# Nanobody changes at the helix and strand of HypA/HybF

A lysine, with its long hydrocarbon stem and charged tip, projects from a helix beside a β-strand in the target, the hydrogenase nickel incorporation protein HypA/HybF from Bacillota.

Target sequence: MHDTHLIEKIYQSIVTLCKQNSIVKINEINIEVDEGSHIDGPHLLSHLKDRDSEMFGDWTVINVERKPYAKLTAVIKSIDGDGCE

Starting nanobody: EVQLLESGGGEVQPGGSLRLSCAASGFTFSNYVMSWYRQAPGKQREWVSTIYDAANIFYAESVKGRFTISRDNAKNTLYLQMSSLRAEDTAVYYCAADKADIAIIIPPPDSFQDYWGQGTLVTVKP

Predicted starting complex, target first:
């Protein structure tokens, strides 16, 4: 499924950004996807929770906006999360 | 043989400008998503900017409004116009290429890139 590859890349990019910024729990993500994408907030959150139930949970808000990008494109605009204690 | 060759680095005063170039060979340049990364001494390499085409241009927040990425597919060349340079822009700048046949994620992790240049040093004086 085309969305599976993009979702995996989204997850890996989020993990990389969180490691670089010492974020361990995500409260909000703002993401843009191409106009042909089937990705929406609930669908993406479900997949992310399956991969990492400590970083993502029912508290996580994922806002998805569509933009005239190339096919199979996602842009992480911002991440708001909690650091290590 | 694939080559990515950066040039245009050097020393510049704060507030100054530089234009970096990356000459590409050995692959079909227009089929690749092209990116700039930079690495300051002792720091992790960080993403700077990515271009696929005129409608798909992306920047790290730290460089928005100051840096402009462009490409010339006829010349197989990627560019980075840097202006309003600051001391924190001091780094080795790397050109990277990722084939655009699966998916594009912004920011792209380092591990996604197929080819890397050797880097060009930009020093912004204190």
């Amino acid at each position: 499924m085309h969305d599976t590859h993009l979702i995996e890349k989204i997850y890996q990019s989020i993990v990389t950004l969180c490691k670089q910024n010492s974020i361990v729990k995500i409260n909000e993500i703002n993401i843009e996807v191409d106009e042909g994408s089937h990705i929406d907030g609930p669908h993406l959150l479900s997949h992310l929770k399956d991969r990492d139930s400590e970083m993502f949970g029912d508290w996580t808000v994922i806002n998805v906006e569509r933009k005239p990008y190339a096919k199979l494109t996602a842009v992480i605009k911002s991440i708001d999360g909690d650091g290590c204690e | 043989e694939v080559q990515l060759l950066e040039s245009g680095g050097g020393e510049v005063q704060p507030g100054g400008s530089l234009r970096l170039s990356c000459a590409a060979s050995g692959f079909t340049f227009s089929n690749y998503v092209m990116s700039w990364y930079r690495q300051a001494p002792g720091k992790q390499r960080e993403w700077v900017s990515t271009i696929y085409d005129a409608a798909n241009i992306f920047y790290a927040e730290s460089v928005k409004g100051r840096f402009t990425i462009s490409r010339d597919n006829a010349k197989n060349t990627l560019y980075l116009q840097m202006s309003s340079l600051r001391a924190e822009d001091t780094a080795v700048y790397y050109c990277a290429a990722d084939k655009a046949d699966i998916a594009i994620i912004i920011p792209p992790p380092d591990s996604f890139q197929d080819y890397w240049g050797q880097g060009t040093l930009v020093t912004v004086k204190p």

All structures and effects on binding are computed estimates, and none has been tested by experiment. Numbering is sequential along each chain and follows no antibody scheme.

That lysine is target Lys9. The binder's CDR3 lies against its helix and pairs with the target backbone from Leu72 to Ile76, while CDR2 meets the target loop at Tyr69 and Ala70. Each step changes the incumbent, the best binder so far.

## 1. Ile105Arg

Ile105Arg, in CDR3, is predicted to impair binding severely and is dropped. The isoleucine rests against target Lys9, whereas the arginine variant cannot be placed reliably. A long cation probably suits neither the neighboring lysine nor the hydrophobic surface between helix and strand.

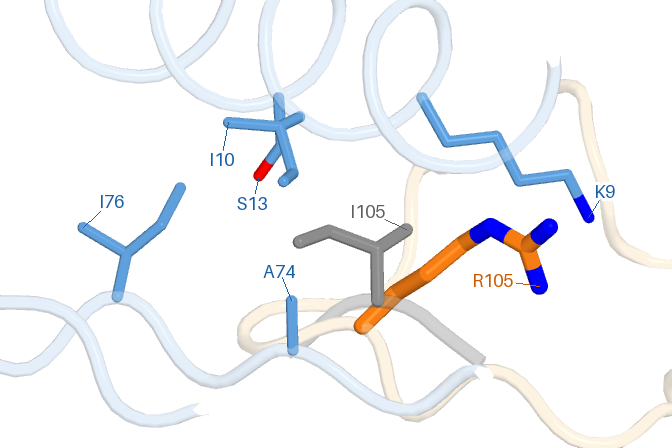
Ile105Arg overlaid on the earlier pose, with the old side chain gray, the new one orange, and target Lys9, Ile10 and Ser13 blue. In every panel, a dashed line is a polar contact in that particular model; the text follows the consensus of the predictions, so the two can differ.

## 2. Asp98Gln

Asp98Gln, in CDR3, outperforms the starting design in silico and gives the new incumbent. Neither side chain touches the target consistently, so the contacts do not explain the gain. Removing the charge may influence how the loop folds.

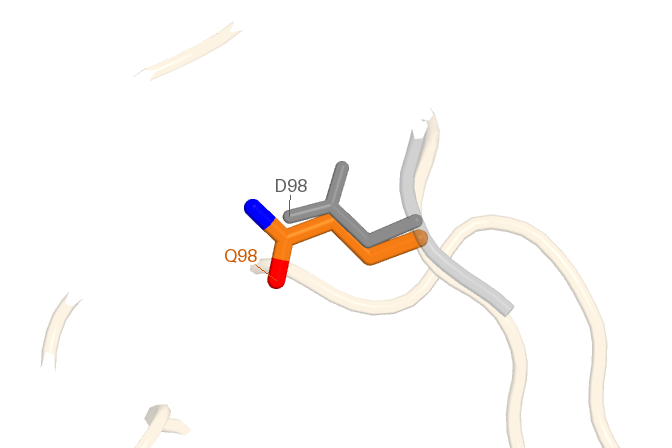
Asp98Gln, with no target residue near enough to draw.

## 3. Pro109Leu

Pro109Leu, in CDR3, is predicted to be harmless but no better, and is not adopted. Proline lies against target Ser13 and Thr16, and leucine also reaches Gln12. Binder Ile102 and Ala103 gain helix contacts, but Phe112 leaves target Gln12 and Pro107 loses its backbone hydrogen bond to target Ser13. These shifts may cancel.

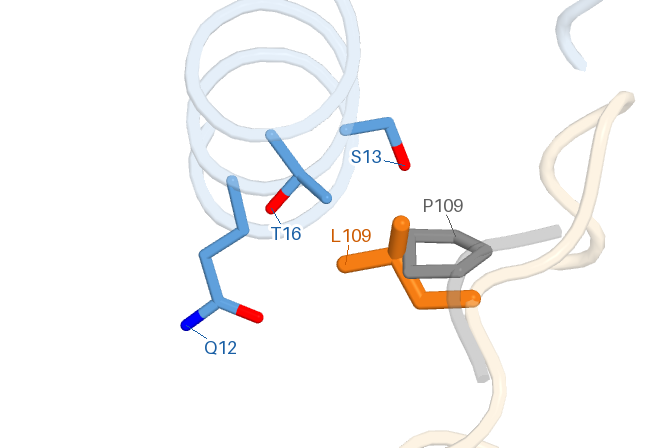
Pro109Leu beside target Gln12, Ser13 and Thr16.

## 4. Ile105Thr and Phe112Ser

Together, the CDR3 changes Ile105Thr and Phe112Ser are inferior by the score, and neither is kept. Threonine preserves the packing against target Lys9, Ile10 and Ser13 and adds a hydrogen bond to Ser13. Serine gives up the phenylalanine's contacts with target Lys9 and Gln12. Reduced nonpolar coverage of the helix is a plausible cause, though the two effects cannot be separated.

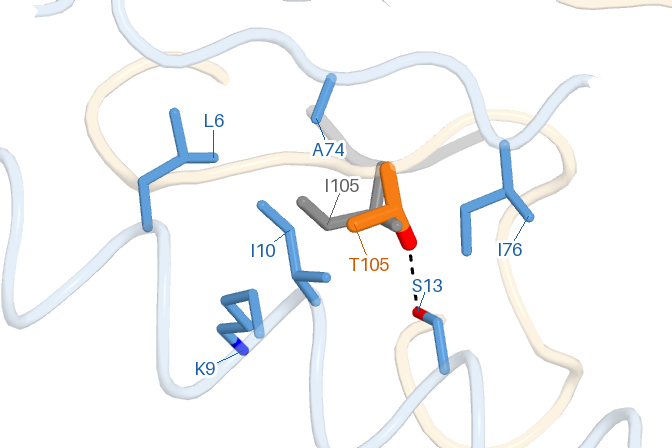
Ile105Thr among target Lys9, Ile10, Ser13 and their neighbors.

## 5. Ile104Tyr

With Ile104Tyr in CDR3, the design underperforms badly in silico, so isoleucine stays. Backbone hydrogen bonds to target Leu72 and Ala74 persist, but packing against Thr73 disappears, and binder Pro107 parts from target Ser13 and Leu17. A new salt bridge from binder Asp101 to target Lys9 does not compensate. The large ring may unseat the paired segment.

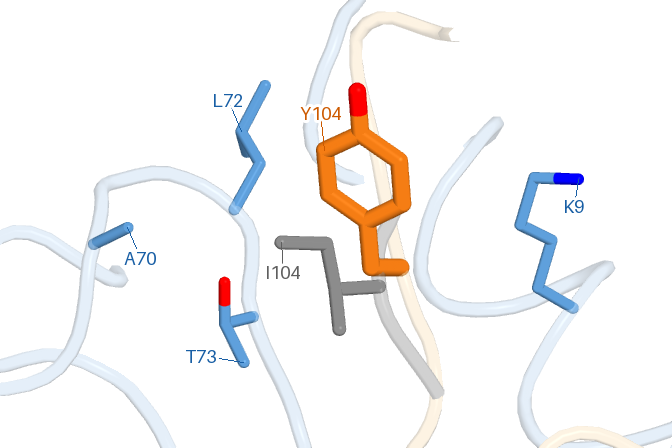
Ile104Tyr with target Lys9, Ala70, Leu72 and Thr73.

## 6. Phe58Tyr

Phe58Tyr, in CDR2, is predicted to be harmful and is set aside. Both rings lie against target Tyr69 and Val75, so the contacts leave the loss unexplained. The added hydroxyl may shed water without finding a partner.

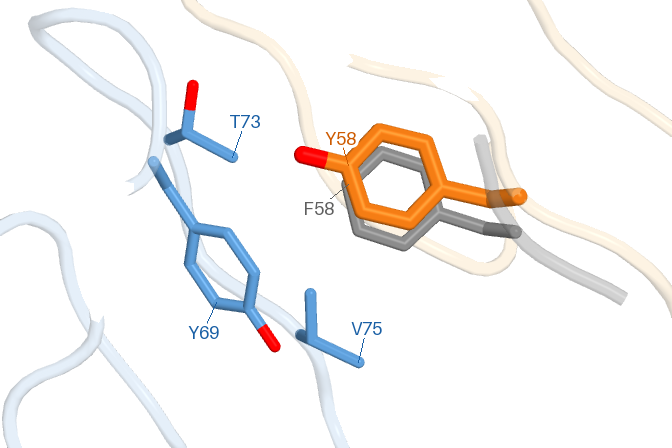
Phe58Tyr near target Tyr69, Thr73 and Val75.

## 7. Phe112Glu

The CDR3 change Phe112Glu is far inferior by the score, and the incumbent stands. Glutamate trades the ring's packing against target Lys9 and Gln12 for a salt bridge to Lys9. Covering the lysine's stem appears more valuable here than pairing with its charge, which water can already stabilize.

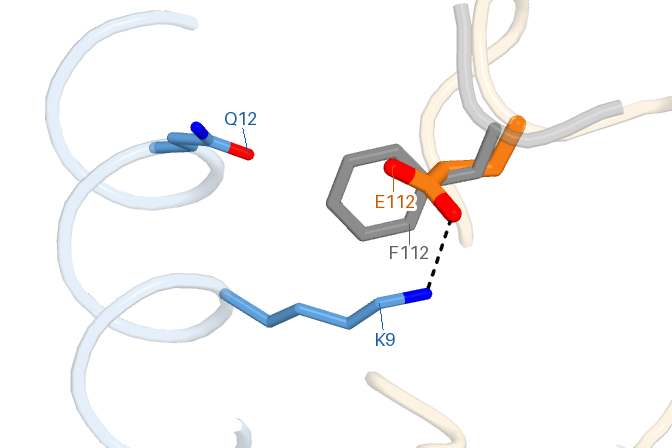
Phe112Glu beside target Lys9 and Gln12.

## 8. Gln98Arg

Gln98Arg, in CDR3, is predicted to impair binding greatly, so glutamine remains. Glutamine has no lasting target contact, while arginine brings a positive charge near target Lys9. Binder Tyr52 also loses target Ala70. Repulsion may contribute, but charge pairing alone cannot explain this position, since neutral glutamine also beats aspartate.

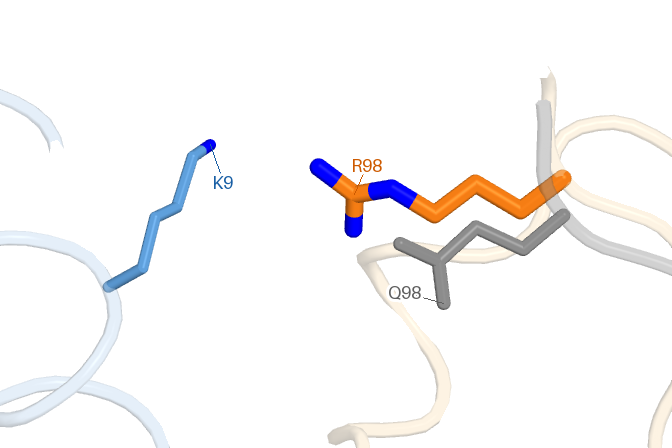
Gln98Arg with target Lys9.

## 9. Pro107Leu

Pro107Leu, in CDR3, underperforms by a wide margin in silico and is discarded. Proline touches target Leu17 and its backbone hydrogen-bonds to target Ser13. With leucine, no dependable binding arrangement emerges. The compact, rigid ring probably shapes the loop where strand pairing ends.

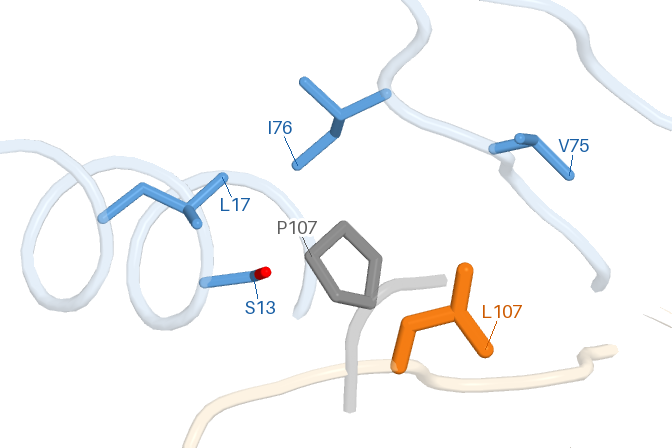
Pro107Leu overlaid on the earlier pose, with target Ser13, Leu17, Val75 and Ile76.

## 10. Ile102Ser

Ile102Ser, in CDR3, is predicted to improve binding and joins Gln98 in the incumbent. Isoleucine only grazes target Lys9, and serine only brushes target His5. Binder Ala103 gains packing against target Leu6, but that also happens in steps that bring no benefit. A small polar residue may simply suit a position that buries so little against the target.

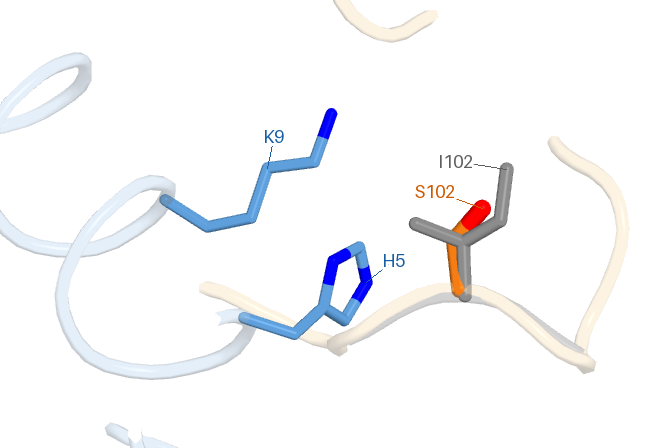
Ile102Ser near target His5 and Lys9.

## 11. Tyr52Thr

In CDR2, Tyr52Thr is predicted to be very harmful and is not kept. Tyrosine rests on target Ala70, whereas threonine makes no stable contact, and binder Asn56 also loses its packing against target Tyr69 and Ala70. The ring's reach seems to help seat CDR2 on this loop.

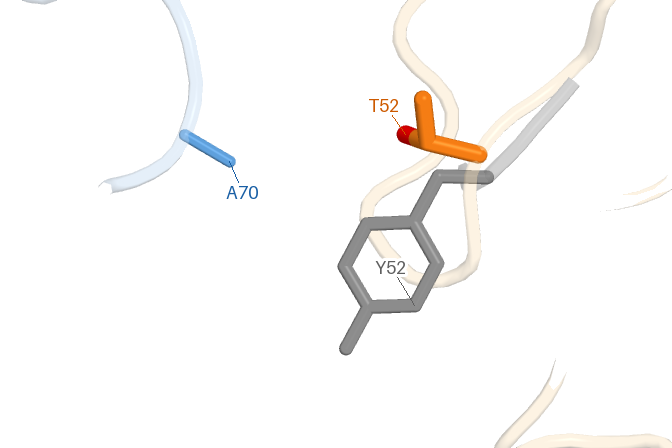
Tyr52Thr with target Ala70.

## 12. Asn56Ile

By the score, Asn56Ile in CDR2 is far inferior, leaving the incumbent unchanged. Asparagine touches target Tyr69 and Ala70 and hydrogen-bonds to the Ala70 backbone. Isoleucine retains only the Tyr69 contact. Its side chain cannot form that bond, which likely removes a polar anchor.

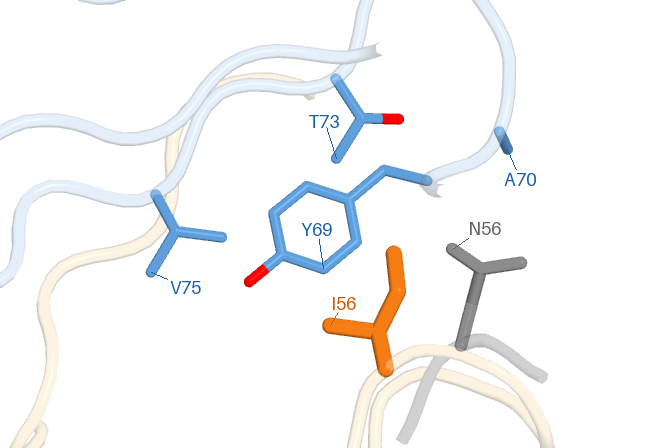
Asn56Ile among target Tyr69, Ala70, Thr73 and Val75.

## 13. Ile104Thr

Ile104Thr, in CDR3, roughly matches the incumbent in silico and is not adopted. Threonine keeps both the backbone bonds to target Leu72 and Ala74 and the packing against Thr73. Unlike tyrosine, isoleucine and threonine are β-branched, so a compact, strand-favoring shape may matter more here than hydrophobicity.

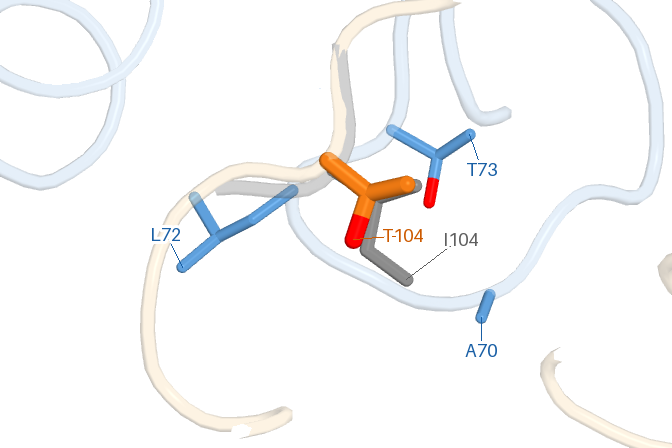
Ile104Thr beside target Ala70, Leu72 and Thr73.

## 14. Ile106Tyr

Ile106Tyr, in CDR3, is predicted to impair binding sharply and is rejected. Tyrosine keeps the backbone bonds to target Ala74 and Ile76 and the contact with Val75. It also reaches target Thr73, which binder Ile104 now loses. The ring may crowd its neighbor on the same face of the strand.

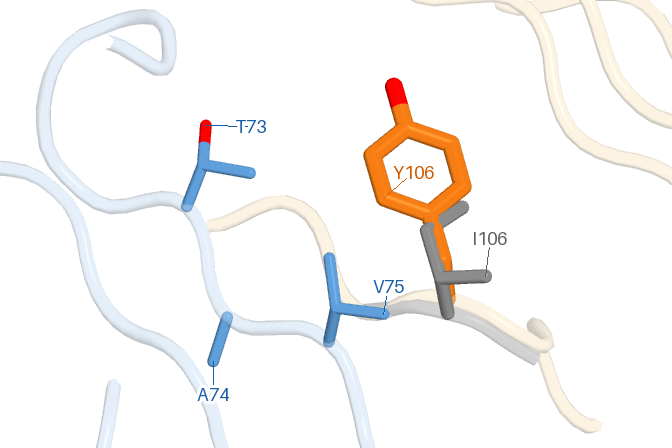
Ile106Tyr with target Thr73, Ala74 and Val75.

## 15. Ile104Thr and Pro109Leu

Combining Ile104Thr and Pro109Leu in CDR3 is about level by the score, so the incumbent holds. Threonine maintains the backbone pairing, though this time without touching target Thr73, and leucine again adds target Gln12. Each change is neutral alone, and combining them reveals no hidden benefit.

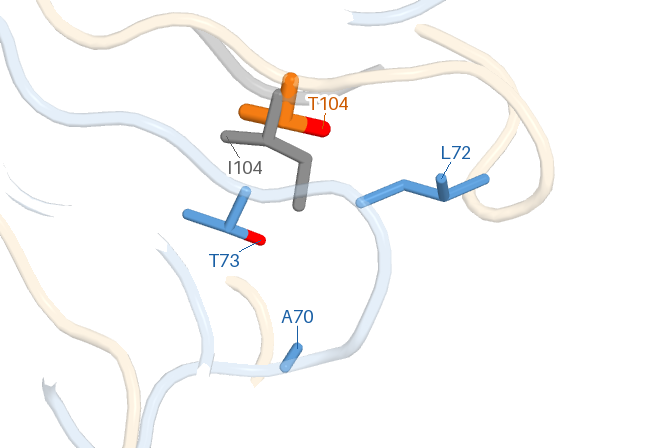
Ile104Thr near target Ala70, Leu72 and Thr73.

## 16. Tyr52Phe and Phe58Leu

The CDR2 pair Tyr52Phe and Phe58Leu underperforms heavily in silico and is dropped. Binder residue 52 loses target Ala70, while residue 58 loses target Val75 and merely skims Tyr69. The binder shifts, with its Ile104 gaining a backbone bond to target Ile76. The original side chains may help fix the binder's position, but neither change can be blamed alone.

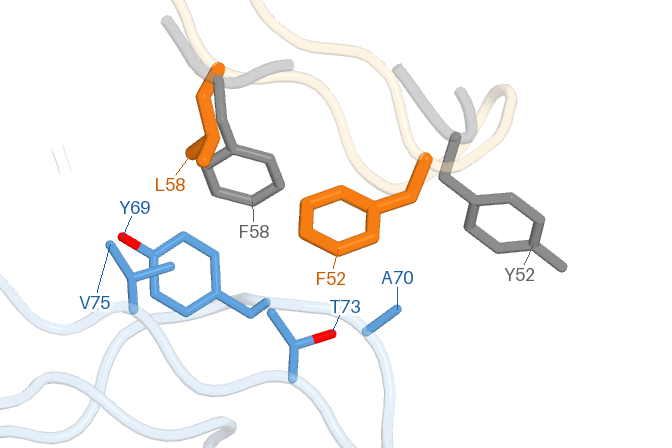
Tyr52Phe and Phe58Leu with target Tyr69, Ala70, Thr73 and Val75.

## 17. Lys99Asp and Ile105Leu

Lys99Asp with Ile105Leu, both in CDR3, is predicted to be harmful, and neither carries forward. Binder residue 99 has no persistent target contact in either form, and leucine meets target Lys9, Ile10 and Ser13 as isoleucine does. The contacts offer no explanation. Either lost β-branching or altered loop charge could be responsible.

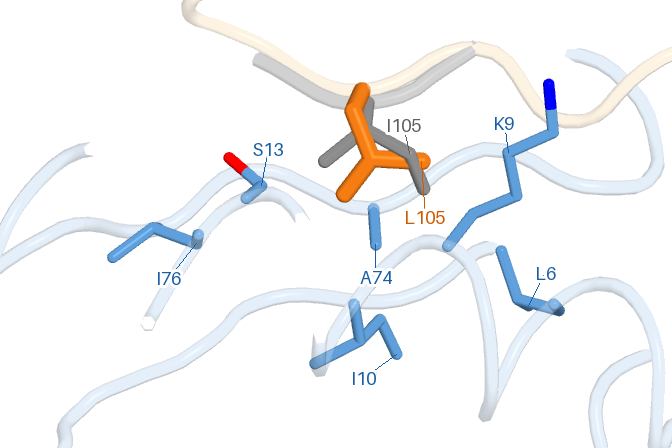
Ile105Leu among target Lys9, Ile10, Ser13 and nearby residues.

## 18. Ala103Pro and Pro109Leu

Ala103Pro with Pro109Leu, both in CDR3, is superior by the score, and both enter the incumbent. Alanine lies against target Leu6 and Lys9. Proline extends that packing to target His5 and Leu72, and the backbone hydrogen bond moves from His5 to Lys9. Leucine adds target Gln12, while binder Ile105 and Pro107 lose contacts with target Ser13.

Because Pro109Leu is neutral in earlier steps, the gain may come from Pro103 stiffening the loop and filling space beside the helix. Ala103Pro is never tried alone, however, so the result belongs to the pair.

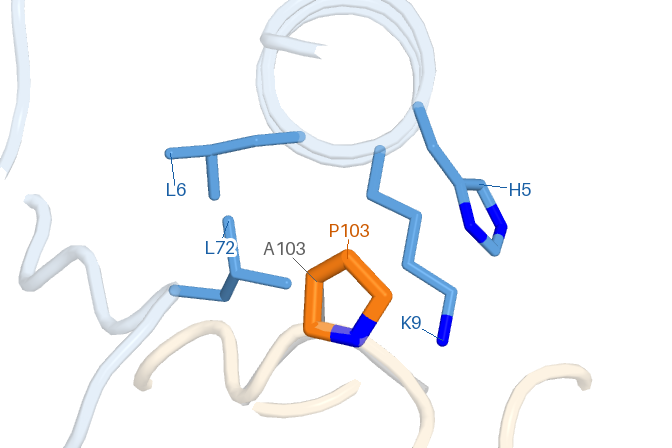
Ala103Pro with target His5, Leu6, Lys9 and Leu72.

## The resulting design

The best design carries Asp98Gln, Ile102Ser, Ala103Pro and Pro109Leu. It far outperforms the start in silico, and its interface is modeled with confidence.

Final sequence: EVQLLESGGGEVQPGGSLRLSCAASGFTFSNYVMSWYRQAPGKQREWVSTIYDAANIFYAESVKGRFTISRDNAKNTLYLQMSSLRAEDTAVYYCAAQKADSPIIIPPLDSFQDYWGQGTLVTVKP

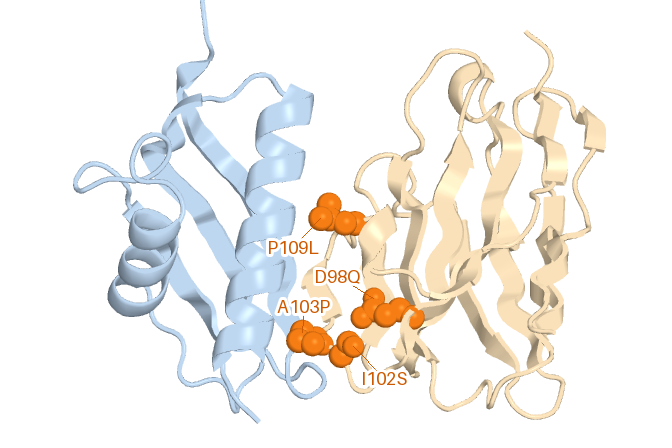
The final complex, with the target pale blue, the binder pale orange, and side chains that differ from the start as orange spheres.

## What this target wants

The predictions favor a CDR3 whose backbone pairs with target Leu72, Ala74 and Ile76 through compact β-branched residues: isoleucine or threonine at 104, and isoleucine at 106. Against the target helix, they favor nonpolar coverage from binder Ile105, Pro107 and Phe112, joined by the Pro103 and Leu109 pair. At the target loop, they prefer CDR2's aromatic Tyr52 and Phe58, with Asn56 bonding to the target backbone. At binder positions 98 and 102, which make little contact, uncharged polar residues fare best.

The predictions disfavor bulky rings at binder positions 104 and 106, arginine near target Lys9, leucine in place of binder Pro107, a hydroxyl on Phe58, and smaller replacements for the CDR2 aromatics. They also argue against giving up nonpolar packing on the helix in exchange for a salt bridge or hydrogen bond.